A patch of exposed isoleucines and aromatic rings, bordered by charged side chains, asks a binder to cover nonpolar surface while accommodating groups that prefer water. That was the problem posed by this site on cytidine deaminase, and the binder was a helical miniprotein. All structures and outcomes here come from computation, with no affinity measured.

Target sequence: MDIQKDNQMYMQIAHIAAKRSYAKRLQVGCVIVKNNSIISFGWNGMPTGYDNCCEYEVDGKLVTRPEVQHAELNAVAKLAYNGYSSHGASIYVTHSPCIHCALLIQKCGIVAVYYHEIYRDDLGIQFLKKAGIKVERL

Starting binder: GPSNLTPEQRAKLESIARDFGAIARRSRSGQVRREDKELAKDVLKALFKSFGIEYTDEDLVERYDRFYRRARQ

A model of the two together, with the target as the first chain:
Amino acid sequence: MDIQKDNQMYMQIAHIAAKRSYAKRLQVGCVIVKNNSIISFGWNGMPTGYDNCCEYEVDGKLVTRPEVQHAELNAVAKLAYNGYSSHGASIYVTHSPCIHCALLIQKCGIVAVYYHEIYRDDLGIQFLKKAGIKVERL
Amino acid sequence: GPSNLTPEQRAKLESIARDFGAIARRSRSGQVRREDKELAKDVLKALFKSFGIEYTDEDLVERYDRFYRRARQ
Repeated sequence: MDIQKDNQMYMQIAHIAAKRSYAKRLQVGCVIVKNNSIISFGWNGMPTGYDNCCEYEVDGKLVTRPEVQHAELNAVAKLAYNGYSSHGASIYVTHSPCIHCALLIQKCGIVAVYYHEIYRDDLGIQFLKKAGIKVERL
Repeated sequence: GPSNLTPEQRAKLESIARDFGAIARRSRSGQVRREDKELAKDVLKALFKSFGIEYTDEDLVERYDRFYRRARQ
């Protein structure tokens, strides 16, 4: 089985998940994979019970609301809420994780991170590499 | 149609549909379960298109629902 083909397919699925996001500034999606199985997914968005509007305007510019949850957080939390662990898993995310999501990824025992586009900065990527987690741009 | 899938493509799509079905059935929230089912349909549709295969939405729903119902038993 071609691992590179599987990686591209999981990243494609992460991009499909990203399209579920109501965010206008940036739609982010992710998929968590363990033992050749998809065990969770997520996209950035407002918490359950909030309206789906992720931004408000300041001087004609869109600003992301602080309640917007990151795709990585939603995917890990979905797994934990259902009583499962991400330990030993890989995560596929459409955009490079920020430092806060990278800290979460490391703490949850995820061992590999695949991302497609760099967003904002590389602090999350630097942390993951320093922590010994496999990081690969797809 | 579905007859155009290679055995490898078929096995992978079936595995993915099964994975999404299992995630949805493990959900402790009916609201999240519905969202999971809708994503699974979008994923299957997009993957079929990436393999160069055209399906109607009804065909995709039937295939996903078959895997989902089977795992409930």

In the starting model, the binder's first helix lay along the target strand from S37 to F41, and its second helix met the target helix carrying I13, I16 and R20. Each mutant was compared with the baseline, meaning the best design up to that point.

The first mutant was F20->Y + R28->M. Binder F20 had rested on target I38 and F41, and binder R28, in a loop, on target Y81. The pair was predicted to impair binding severely, and no reliable bound arrangement emerged. A hydroxyl may have been unwelcome on the nonpolar strand, but the two effects could not be separated.

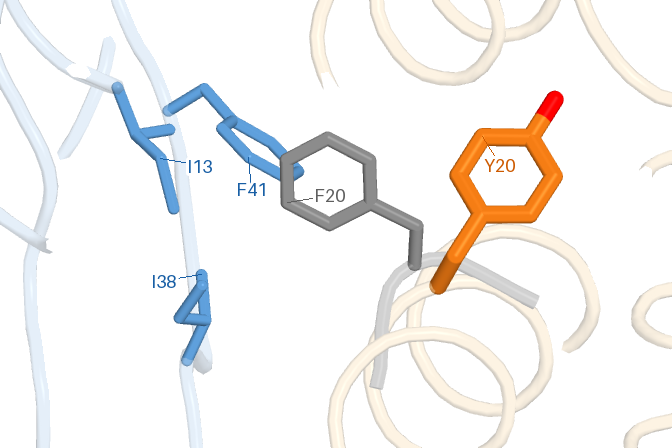
F20->Y near target I13, I38 and F41, with the old side chain gray, the new one orange and target residues blue. These views use one predicted model apiece and draw its polar contacts as dashes; some don't hold up in repeat predictions, and the text doesn't count them.

F20->I + S50->E changed the same phenylalanine along with a second-helix serine that grazed target Q12. This mutant was predicted to bind more weakly. Binder I20 kept target F41, but both it and binder I16 lost target I38, while binder E50 remained marginal. Poorer coverage of the strand was a plausible cause, though the added charge could have contributed.

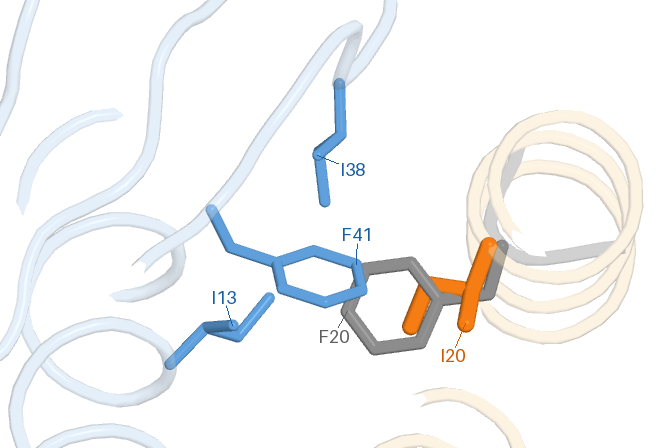
F20->I with target I13, I38 and F41.

A46->I enlarged a second-helix alanine that touched target I16. The edit was predicted to impair binding. The isoleucine met the same partner, and binder R28 even gained hydrogen bonds with target Y81 and N82, so the contacts did not explain the result.

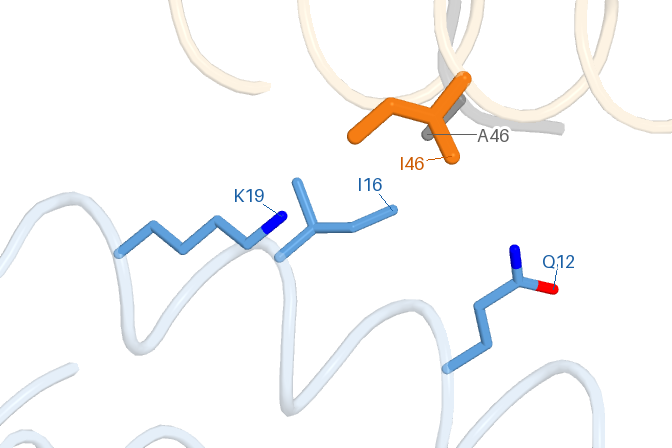
A46->I beside target Q12, I16 and K19.

D19->E lengthened a first-helix aspartate that lay against target S37 and I38 and hydrogen-bonded to the backbone of I38. Predicted binding was far weaker, and the binder could not be placed with confidence. Since the charge was unchanged, reach probably mattered: a backbone partner has little freedom to follow a displaced carboxylate.

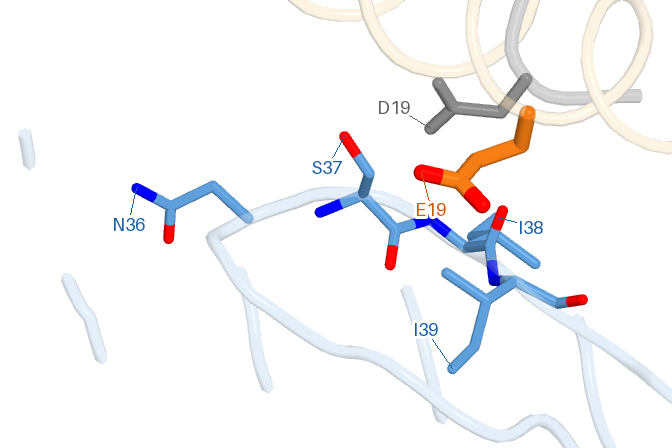
D19->E, overlaid on the baseline pose, with target N36, S37, I38 and I39.

K12->G + I23->W altered the binder's first helix, where K12 had formed a salt bridge with target D6 and touched M9, and I23 had nestled among target I38, I39 and F41. The mutant was predicted to bind much more weakly and gave no dependable complex. Glycine could have loosened the helix, tryptophan could have crowded the strand, or both.

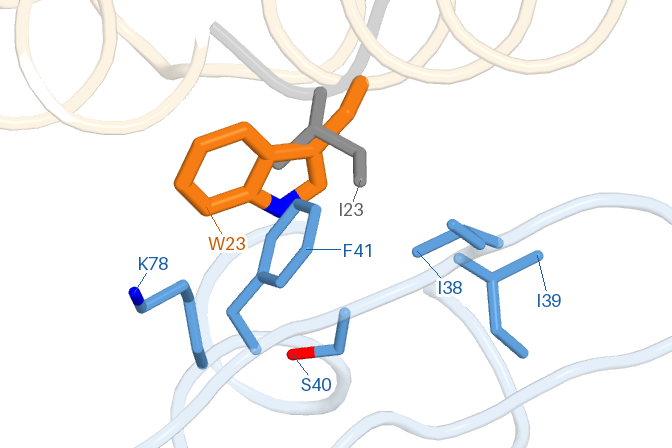
I23->W among target I38, I39, S40, F41 and K78.

S50->F put an aromatic ring where the binder's serine had only brushed target Q12. It was predicted to impair binding greatly, leaving the pose uncertain. This lightly engaged position may still have lacked room for a large side chain.

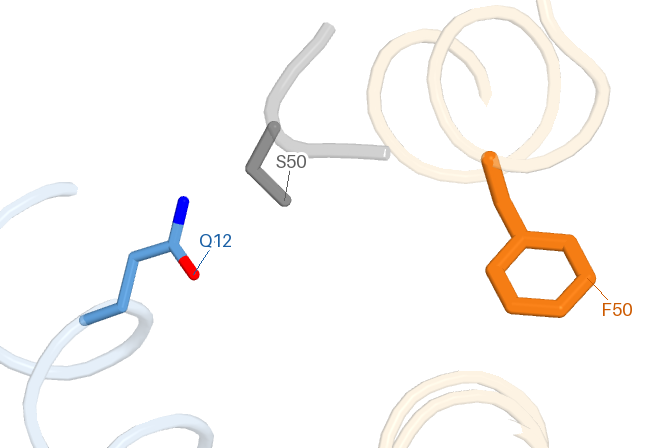
S50->F, superimposed on the baseline pose, next to target Q12.

R28->T shortened the binder loop residue that leaned on target Y81. Predicted binding was essentially unchanged, and the edit was not kept. Threonine hydrogen-bonded to Y81, which may have compensated for the arginine's lost packing.

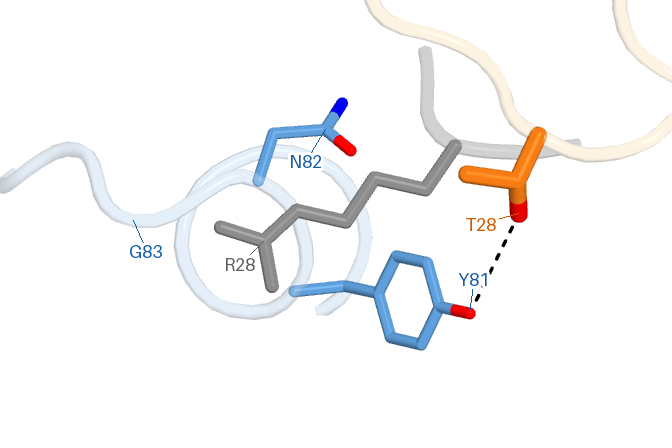
R28->T with target Y81, N82 and G83.

F20->Y + R28->V replaced the binder's ring on target I38 and F41 and its arginine on target Y81. Together they were predicted to impair binding severely. Y20 held target F41 but lost I38, whereas V28 engaged target Y81 and N82. Both tyrosine mutants had fared badly and position 28 had tolerated threonine, so suspicion fell on the tyrosine, although it was never tested alone.

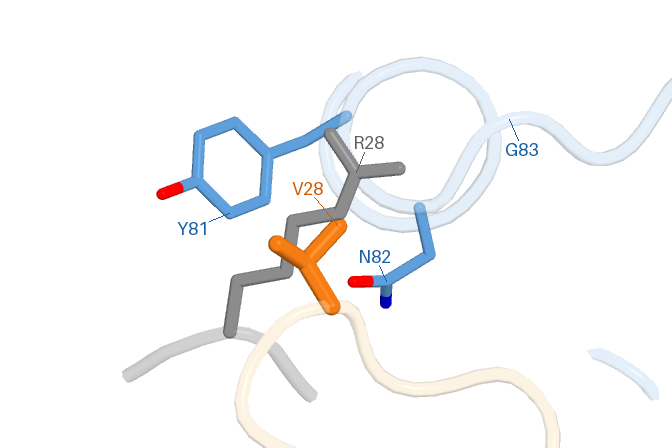
R28->V with target Y81, N82 and G83.

F51->S removed a second-helix ring that had no consistent partner on the target. The mutant was predicted to bind about as tightly as the baseline, which stayed in place. Serine found no partner either, suggesting that the position contributed little in this design.

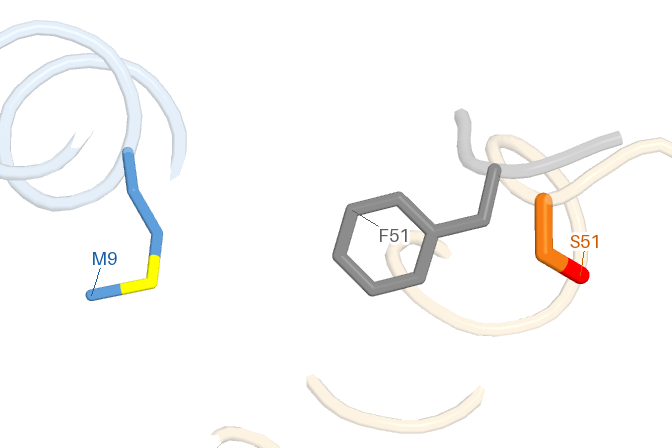
F51->S and target M9.

D42->W exchanged a second-helix aspartate, salt-bridged to target R20, for a large aromatic. Binding was predicted to weaken. The tryptophan merely skimmed target I16, the bridge disappeared, and binder L39 also lost target R20. The ring may have fitted poorly at this polar edge, an effect hard to separate here from the missing charge.

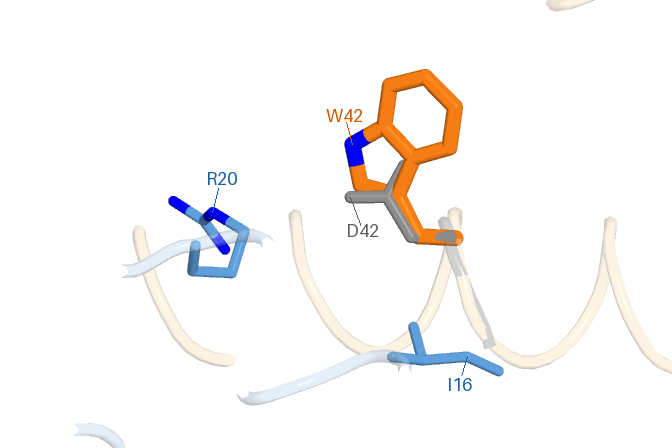
D42->W near target I16 and R20.

R26->L changed a first-helix arginine that lay against target Y84. This was predicted to impair binding. Leucine touched target N82 and Y84, but binder R33 now sat close to target K78. Repulsion between those positive charges may have outweighed the extra packing.

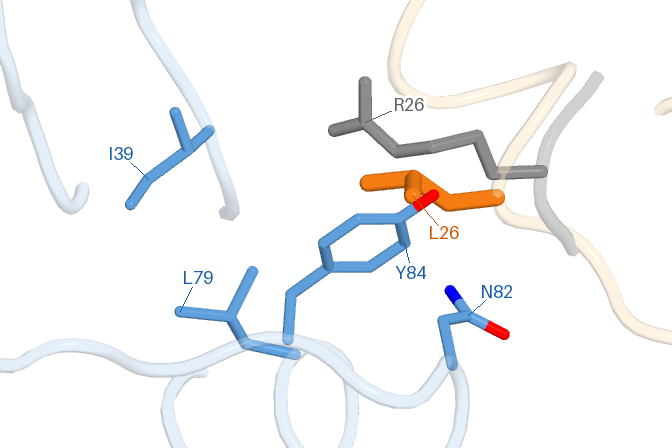
R26->L among target I39, L79, N82 and Y84.

D19->W + L47->P replaced the binder's aspartate on target S37 and I38 and a second-helix leucine that rested on target M9. The mutant was predicted to bind far more weakly, and its position on the target could not be resolved. Tryptophan probably could not reproduce the hydrogen bond to the strand, and proline tends to disrupt helices, so either edit could have been responsible.

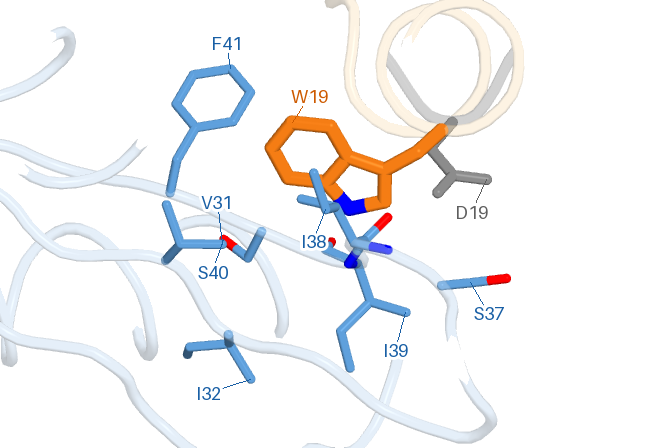
D19->W, laid onto the baseline pose, with target V31, I32 and the strand from S37 to F41.

D36->A trimmed a second-helix aspartate that pressed on target F41 and formed a salt bridge with target K78. The mutant was predicted to bind far more tightly and became the baseline. Alanine retained the F41 contact, binder V32 now met target K78, and hydrogen bonds joined binder Q31 to target T48 and the backbone of binder R28 to target N82. Some packing on target I38 and Y81 was lost. Stripping water from a carboxylate beside a nonpolar ring had probably cost more than the salt bridge repaid, and the smaller residue may also have let the helix settle.

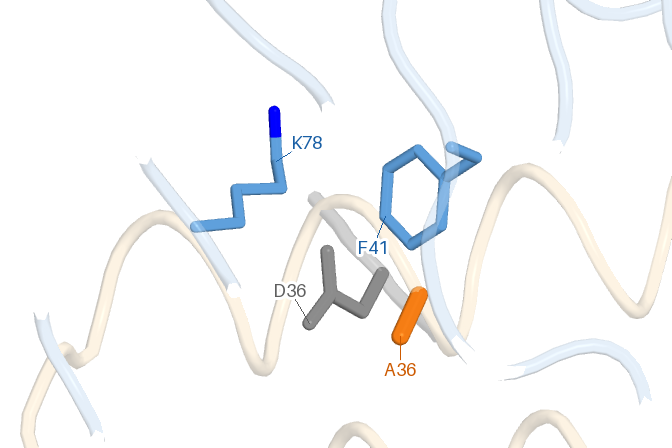
D36->A with target F41 and K78.

V43->H, made with A36 in place, changed a second-helix valine seated on target I13 and I16. It was predicted to impair binding drastically, and no trustworthy pose remained. Histidine, larger and more polar, was probably a poor match for those aliphatic side chains.

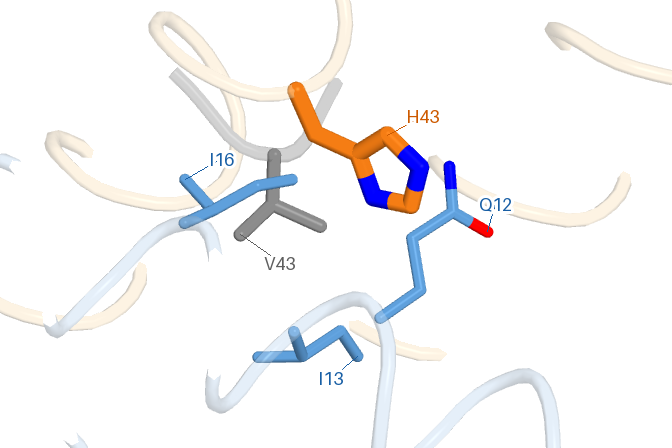
V43->H beside target Q12, I13 and I16.

D42->E extended the binder aspartate that paired with target R20. Predicted binding hardly changed, and the baseline kept D42. Glutamate lost the salt bridge and only brushed target I16. The bridge therefore seemed dispensable, hinting that tryptophan's earlier penalty came from its bulk or nonpolar character.

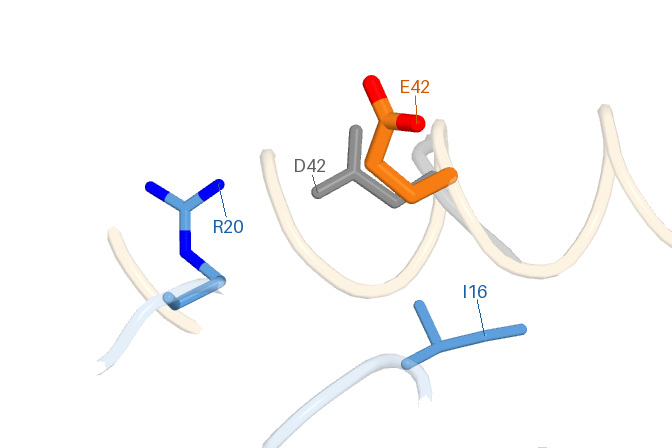
D42->E near target I16 and R20.

K45->A + R63->I removed positive charges from the binder's second and third helices, where neither residue had a lasting target contact. The pair was predicted to improve binding and was carried forward. Neither new side chain found a regular partner, and binder L39 lost its contact with target R20, so the contacts offered no explanation. A change in overall charge or helix packing may have helped, but neither edit could be credited alone.

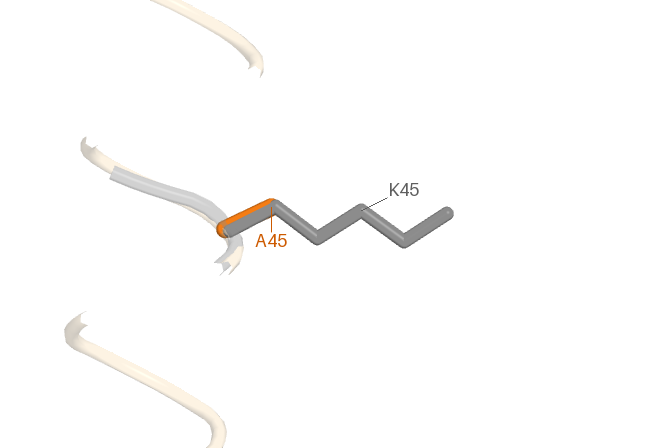
K45->A, with no target residue near enough to be drawn.

The best design overall carried D36->A + K45->A + R63->I. It was predicted to bind far more tightly than the start, with a confidently modelled interface.

Final binder: GPSNLTPEQRAKLESIARDFGAIARRSRSGQVRREAKELAKDVLAALFKSFGIEYTDEDLVEIYDRFYRRARQ

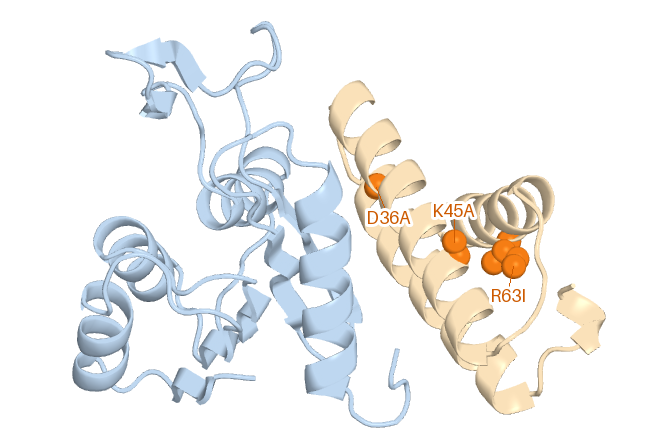
The final complex, with the target pale blue, the binder pale orange and side chains that differ from the start as orange spheres.

Against this target, the predictions favored a closely fitted nonpolar core: binder F20 and I23 on target I38 and F41, a small, uncharged A36 on target F41, and aliphatic L39 and V43 around target I16. They also favored aspartate at binder position 19, within hydrogen-bonding reach of the target I38 backbone, and arginine at 26, beside target Y84. The rim allowed some latitude, accepting threonine at binder position 28 and either acidic residue at 42. The predictions argued against a carboxylate at 36, a longer side chain at 19, histidine at 43 and extra bulk at 42, 46 or 50. Replacing binder F20, enlarging I23 or putting glycine or proline into the contacting helices also looked unfavorable, though that evidence came only from paired edits.